Reading mutations in a minibinder against FeoA

The starting design is a 63-residue minibinder that lays its second and third helices against a largely strand-built face of FeoA, an Fe2+ transport protein from Bacillaceae. All structures and binding effects here are computed, not measured.

Target: MRYDDKVKELVPVEVNDGFADSTDWVESGVEIDAVVAPVSAEVQLRSYGFVSNKIVKVITKAGINDKNRYKINGETYVVRQVKNHKHGRIFMLLEAL

Starting design: SIEELLEKYGFDPDEFYDIMDFIEALVESRGSLSPDDIQWIIDFLRDLGVPEEIIRYIVSRIQ

The predicted pose of the binder on its target:
Amino acid sequence: MRYDDKVKELVPVEVNDGFADSTDWVESGVEIDAVVAPVSAEVQLRSYGFVSNKIVKVITKAGINDKNRYKINGETYVVRQVKNHKHGRIFMLLEAL
Amino acid sequence: SIEELLEKYGFDPDEFYDIMDFIEALVESRGSLSPDDIQWIIDFLRDLGVPEEIIRYIVSRIQ
């Protein structure tokens, strides 16, 4: 089964509680079919020059906004990189919070 | 050579290397590859629109 990983889109919402502004990250209701591959610590160091928390690569045909966050299997990820390639695939590099 | 295949099909080398890196990460995460895993990878690459000669190259590299 291709694209059977589910990636949930989270969008920023400004919240003011009467005292301070903050950003909440709420599910937009968009769920993206994708293929997700984990990136090992060894590959992180070789490819990116650092090791961080969990990093995953994602391929999808769906539209992506690098200002959004993404939830995969209950974990929230920040977009580190997005590439839109000629053959209509979107490659993302996501880092877990 | 892979460079000649990419030029033959007008396939962006940056896209090829991103695909190759993604496939290598999938293979590493699975450990060993069954014939069903190989067929899944072939079908996935076809769905991405990768030319058959380039698919054969990728599959040869991961076996």

Binder Phe22 and Phe44 rest on a hydrophobic patch around target Val35 and Ile59, while binder Glu15, Asp18 and Asp47 meet polar and basic groups nearby. Every mutation is made in the binder, on the best design so far.

Q: Phe11, in a loop, rests on target His87; Ala25, in helix 2, grazes target Ala37 and Pro38. Would Phe11Trp with Ala25Phe be expected to raise or lower binding?

A: Lower it, most likely. Trp11 finds no steady partner, Phe25 presses on target Ala37 and Pro38, and the binder shifts, losing Ile19's contact with target Phe91. The added bulk may displace it, though neither mutation is isolated.

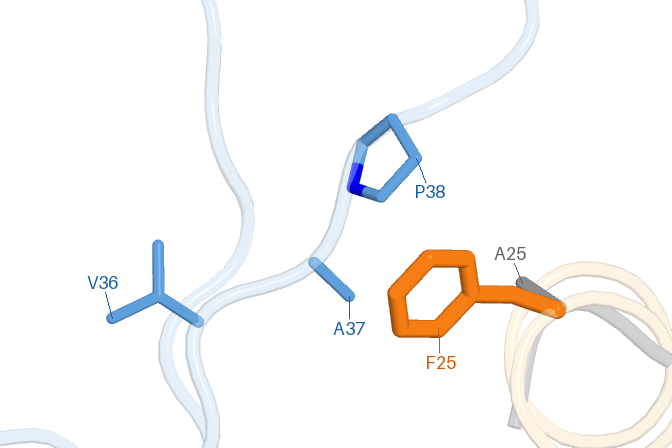
Ala25Phe near target Val36, Ala37 and Pro38, with the old binder laid onto the new pose (old side chain gray, new orange, target blue). Dashes in these pictures mark polar contacts in a single prediction; the discussion ignores those that don't recur across predictions.

Q: Phe44, in helix 3, lies against target Tyr3, Val35 and Ile59. Phe44Ala: keep or toss?

A: Toss; predicted binding worsens. Alanine only brushes target Val35, and binder Asp47 loses its bonds to target Tyr3 and Lys61. Removing the ring probably leaves a hydrophobic gap.

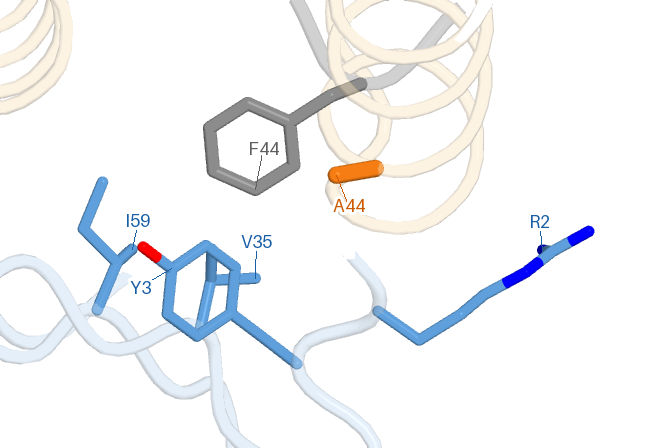
Phe44Ala beside target Arg2, Tyr3, Val35 and Ile59.

Q: Phe11 still touches target His87, and Ala25 skims target Ala37 and Pro38. Is the Phe11Ala, Ala25Val mutant predicted to bind tighter or looser?

A: Neither; modelled affinity is about the same, and the starting design stays. Ala11 has no steady contact, but Val25 reaches target Val39 and Lys57. A loss and a gain may cancel.

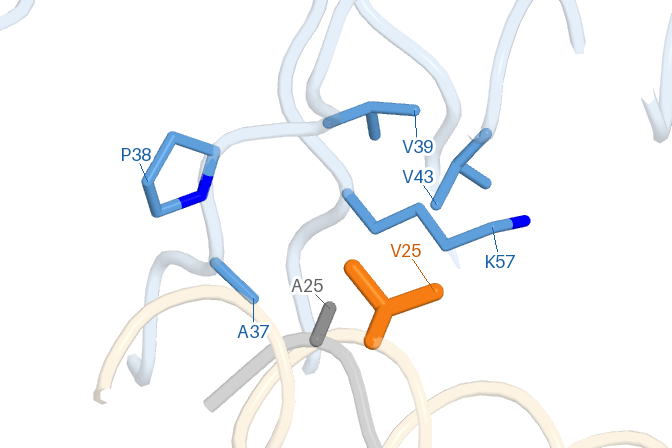
Ala25Val among target Ala37, Pro38, Val39, Val43 and Lys57.

Q: With the same starting contacts at positions 11 and 25, does the Phe11Met, Ala25Ser mutant gain or lose predicted affinity?

A: It loses predicted affinity. Ser25 hydrogen-bonds to target Lys57, while Met11 lets go of target His87. Serine may offer too little packing to compensate.

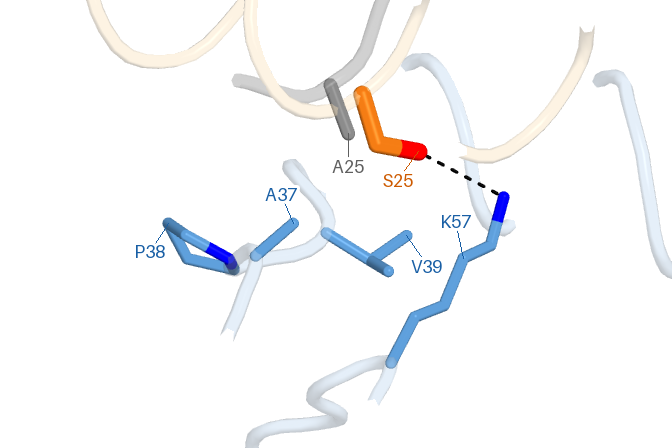
Ala25Ser near target Ala37, Pro38, Val39 and Lys57.

Q: Glu15, in helix 2, touches target His85 and hydrogen-bonds to target His87. Would Glu15Asp be expected to raise or lower binding?

A: Lower it, most likely. Aspartate bonds to target His85 but no longer reaches His87. The charge is unchanged, so length seems to matter.

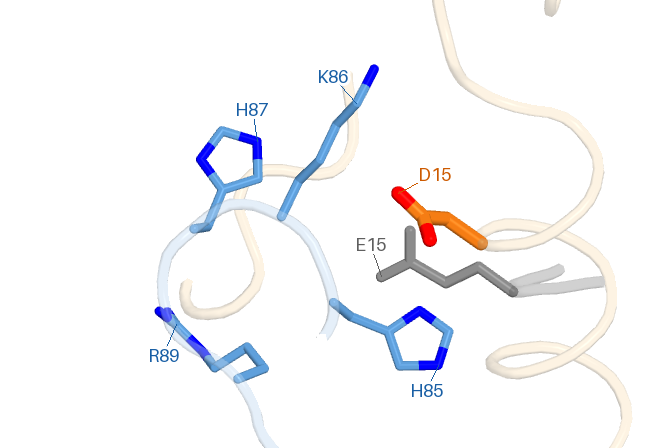
Glu15Asp beside target His85, Lys86, His87 and Arg89.

Q: Asp43, in helix 3, lies against target Arg2, with a backbone hydrogen bond between them. Asp43Ile: keep or toss?

A: Either; predicted binding is essentially unaffected, and Asp43 stays. Isoleucine makes no steady contact, suggesting this link to the target's N-terminus contributes little.

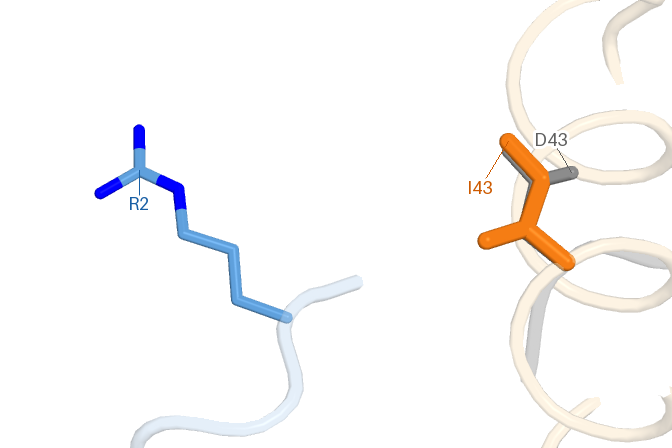
Asp43Ile beside target Arg2.

Q: Glu15 spans target His85 and His87. Is the Glu15Asn mutant predicted to bind tighter or looser?

A: Much looser in the prediction, with no reliable placement on the target. Asparagine may give up both reach and attraction to this basic region.

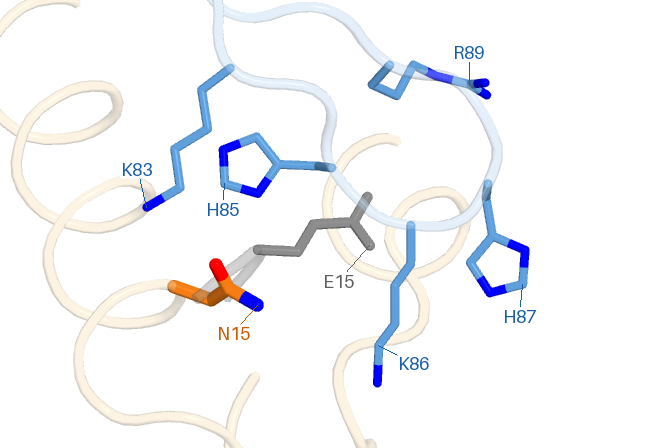
Glu15Asn with target Lys83, His85, Lys86, His87 and Arg89.

Q: Ala25 makes only glancing contact with target Ala37 and Pro38. Does the Ala25Thr mutant gain or lose predicted affinity?

A: It gains predicted affinity and becomes the best design so far. Thr25 nestles against target Ala37, Val39 and Lys57 and hydrogen-bonds to that lysine. Binder Asp21 also pairs with it, although binder Asp47 loses its bonds. Threonine plausibly combines valine's packing with serine's hydroxyl; those mutants also changed Phe11, so the comparison is imperfect.

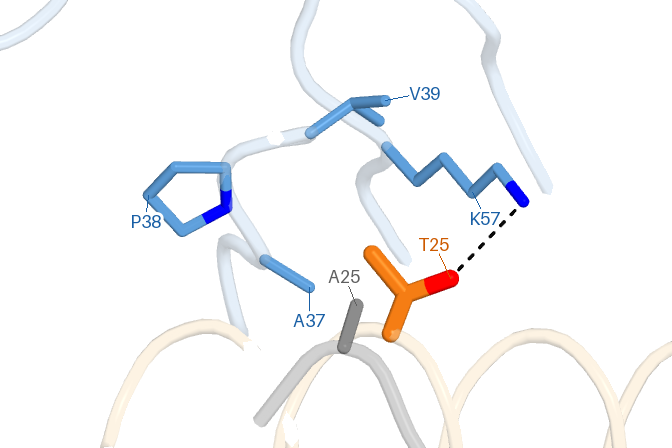
Ala25Thr among target Ala37, Pro38, Val39 and Lys57.

Q: Glu15 now engages target His85, His87 and Arg89, while Asp47, in helix 3, grazes target Arg2, Tyr3 and Lys61. Would Glu15Thr with Asp47Glu be expected to raise or lower binding?

A: Lower it sharply, most likely. Glu47 bonds to target Tyr3, Lys61 and Arg89, but Thr15 retains only target His85. Lost reach at 15 is the likelier cause, though the pair cannot prove it.

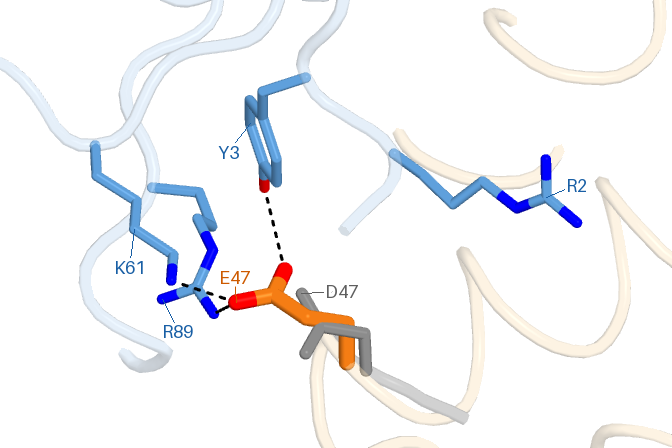
Asp47Glu near target Arg2, Tyr3, Lys61 and Arg89.

Q: Glu28, in helix 2, hydrogen-bonds to target Ser40 and sits near the like-charged target Glu42. Glu28Met: keep or toss?

A: Toss; predicted binding worsens. Methionine touches target Val43 and removes the like charge, but gives up the hydrogen bond. This spot may prefer a polar side chain.

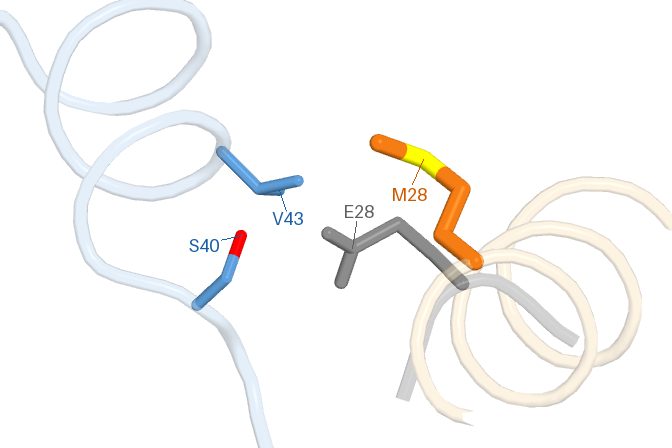
Glu28Met beside target Ser40 and Val43.

Q: Phe22, in helix 2, sits among target Val35, Ala37, Lys57, Val58 and Ile59, and Glu28 bonds to target Ser40. Is the Phe22Tyr, Glu28Arg mutant predicted to bind tighter or looser?

A: Far looser in the prediction, with no trustworthy bound arrangement. A hydroxyl may be unwelcome in the hydrophobic patch, but either mutation could be responsible.

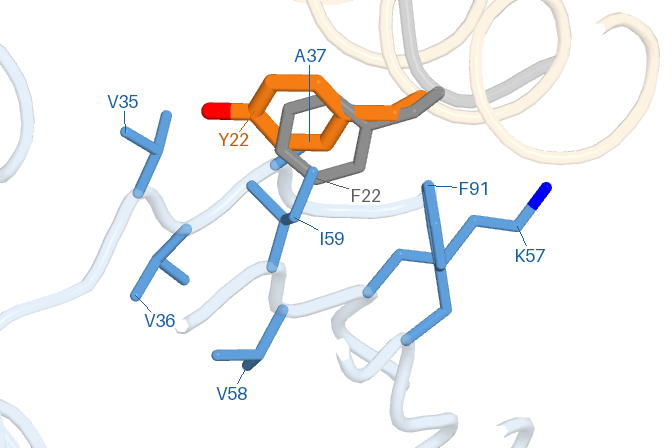
Phe22Tyr, laid onto the earlier design's pose, near target Val35, Ala37, Lys57, Ile59 and Phe91.

Q: Glu15 engages target His85, His87 and Arg89; Ile23, in the same helix, has no steady target contact. Does the Glu15Tyr, Ile23Val mutant gain or lose predicted affinity?

A: It gains predicted affinity, and both mutations are carried forward. Tyr15 lies against target His85 and Phe91, and binder Asp47 regains its hydrogen bond to target Tyr3. Aromatic packing plausibly replaces the polar links. Val23 makes no steady contact, but an indirect contribution remains possible.

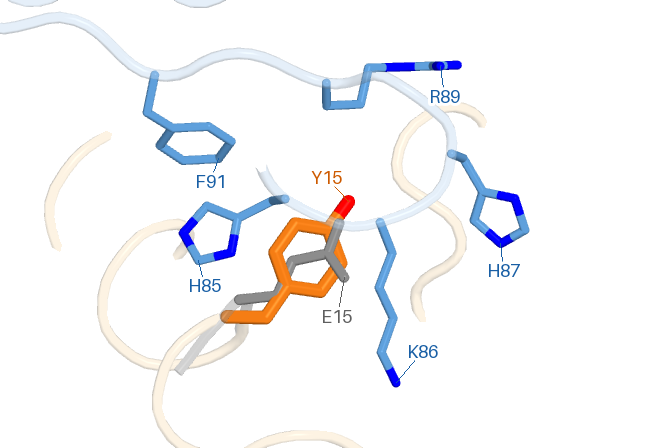
Glu15Tyr among target His85, Lys86, His87, Arg89 and Phe91.

Q: In helix 2, Asp18 forms a salt bridge with target Lys83, hydrogen-bonds to target His85 and touches target Phe91; Arg30 has no steady partner. Would Asp18Leu with Arg30Ile be expected to raise or lower binding?

A: Lower it greatly, most likely; no dependable pose emerges. Leucine can make neither of aspartate's bonds, a plausible cause, although Arg30Ile may contribute.

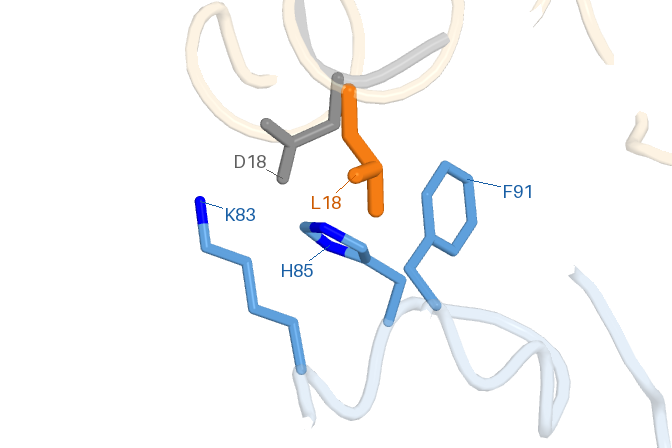
Asp18Leu, laid onto the earlier design's pose, beside target Lys83, His85 and Phe91.

Q: Ser29, in helix 2, touches target Pro38, and Leu48, in helix 3, touches target Arg89. Ser29Met with Leu48Met: keep or toss?

A: Toss; predicted binding is far worse. Both contacts persist, and Met48 adds target Ile59 and Phe91. However, binder Ile19, Phe22 and Thr25 lose touch with target Phe91, Val58 and Ala37, respectively. One or both longer side chains may crowd out the existing fit.

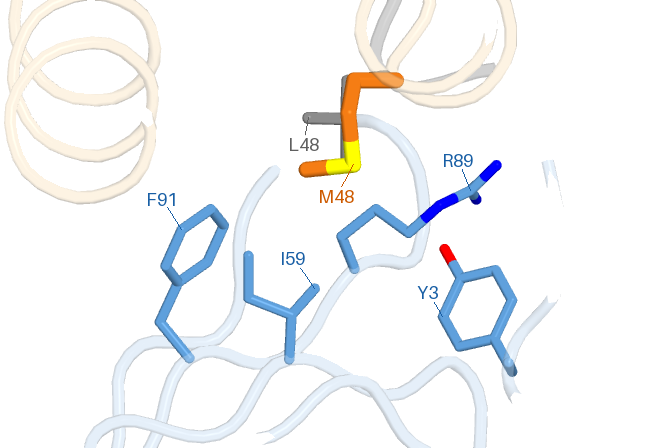
Leu48Met near target Tyr3, Ile59, Arg89 and Phe91.

Q: Phe22 still fills the patch formed by target Val35, Ala37, Lys57, Val58 and Ile59. Is Phe22Tyr alone predicted to bind tighter or looser?

A: Much looser in the prediction. Tyrosine loses target Lys57 and Val58, and binder Phe44 slips off target Val35. The hydroxyl probably lacks room or a bonding partner, which could also explain the earlier result with Glu28Arg.

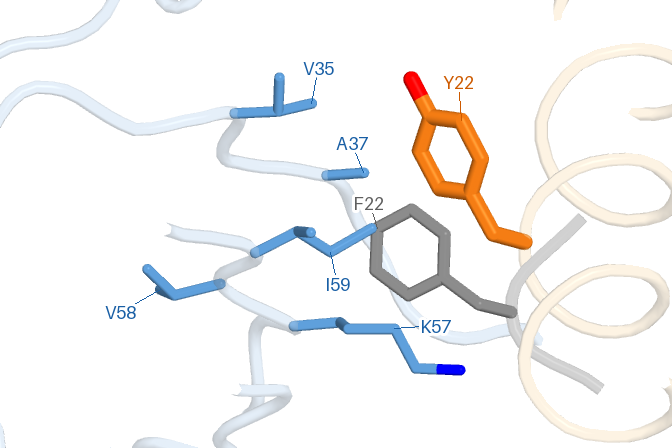
Phe22Tyr among target Val35, Ala37, Lys57, Val58 and Ile59.

Q: Tyr15 rests on target His85 and Phe91. Does the Tyr15Ile mutant gain or lose predicted affinity?

A: It loses a great deal of predicted affinity. Isoleucine keeps only target His85, and binder Glu28 and Ser29 lose packing farther along the helix. Hydrophobicity alone seems insufficient: like aspartate and threonine, isoleucine reaches no further than that histidine.

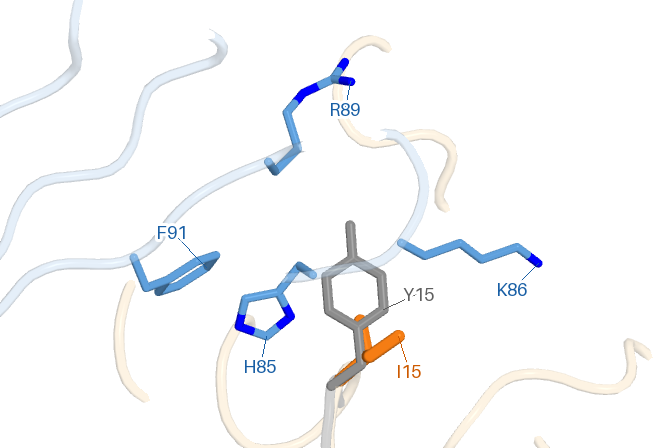
Tyr15Ile beside target His85, Lys86, Arg89 and Phe91.

Q: Asp47 now touches target Met1, hydrogen-bonds to target Tyr3 and forms salt bridges with target Lys61 and Arg89. Would Asp47Glu be expected to raise or lower binding?

A: Neither; it would likely leave binding about unchanged, so Asp47 stays. Glutamate preserves those bonds, suggesting either acid fits. This also points toward Glu15Thr as the problem in the earlier pair, although the background differs.

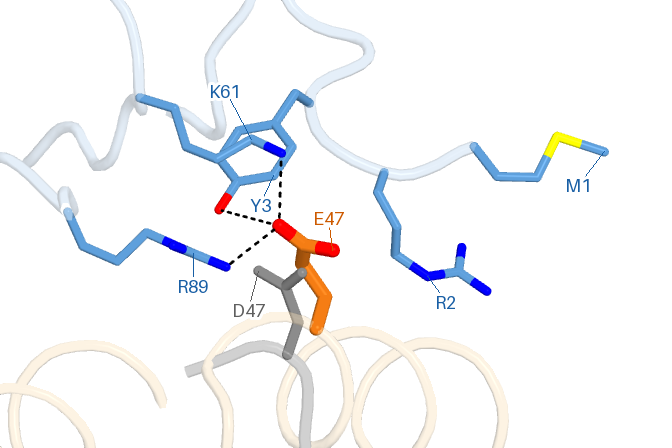
Asp47Glu among target Met1, Arg2, Tyr3, Lys61 and Arg89.

Q: Asp12, in a loop, only brushes target Lys86. Asp12Ser: keep or toss?

A: Either; predicted binding hardly moves, and Asp12 stays. Serine's contact is just as faint, so the charge probably matters little here.

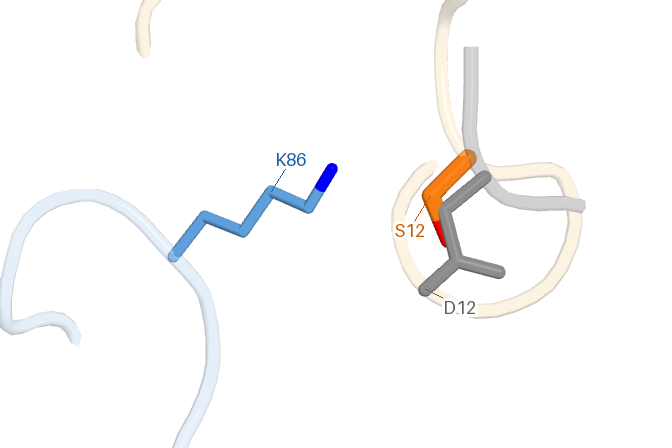
Asp12Ser near target Lys86.

Q: Asp18 bonds to target Lys83 and His85, and Asp21, also in helix 2, pairs with target Lys57. Is the Asp18Glu, Asp21Asn mutant predicted to bind tighter or looser?

A: Far looser in the prediction, with no convincing placement. A longer acid at 18 may misalign its bonds, while a neutral amide at 21 cannot form a salt bridge. Their effects cannot be separated.

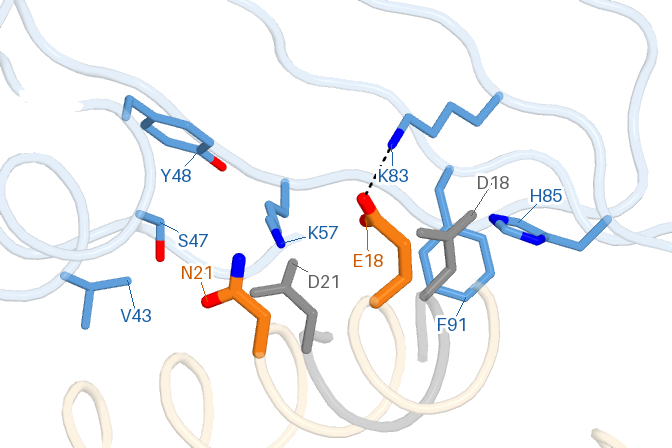
Asp18Glu and Asp21Asn with target residues including Lys57, Lys83, His85 and Phe91.

The best design overall carries Glu15Tyr, Ile23Val and Ala25Thr. It is predicted to bind far better than the start, with a confidently modelled interface.

Final design: SIEELLEKYGFDPDYFYDIMDFVETLVESRGSLSPDDIQWIIDFLRDLGVPEEIIRYIVSRIQ

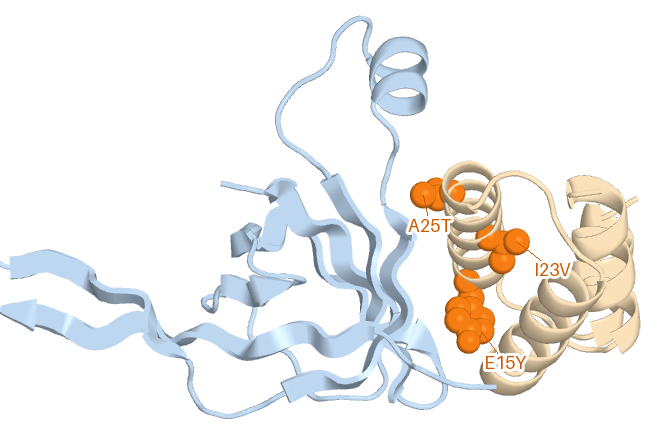
The final complex, target pale blue and binder pale orange, with side chains that differ from the start as orange spheres.

What does this target want? The predictions favor phenylalanine at binder positions 22 and 44, covering the patch around target Val35 and Ile59. They favor a far-reaching side chain at 15, best of those tried a tyrosine against target His85 and Phe91, and threonine at 25, which both packs and hydrogen-bonds at target Lys57.

Around this core, they favor acids facing the target's basic groups: binder Asp18 at Lys83, Asp21 at Lys57, and either acid at 47 by Lys61 and Arg89. The evidence for 18 and 21 comes only from paired mutations. Binder positions 12 and 43 appear tolerant.

The predictions argue against tyrosine at 22, alanine at 44, short side chains at 15, and methionine at 28 or at 29 and 48 together. New contacts appear to help little when they disturb the packing already in place.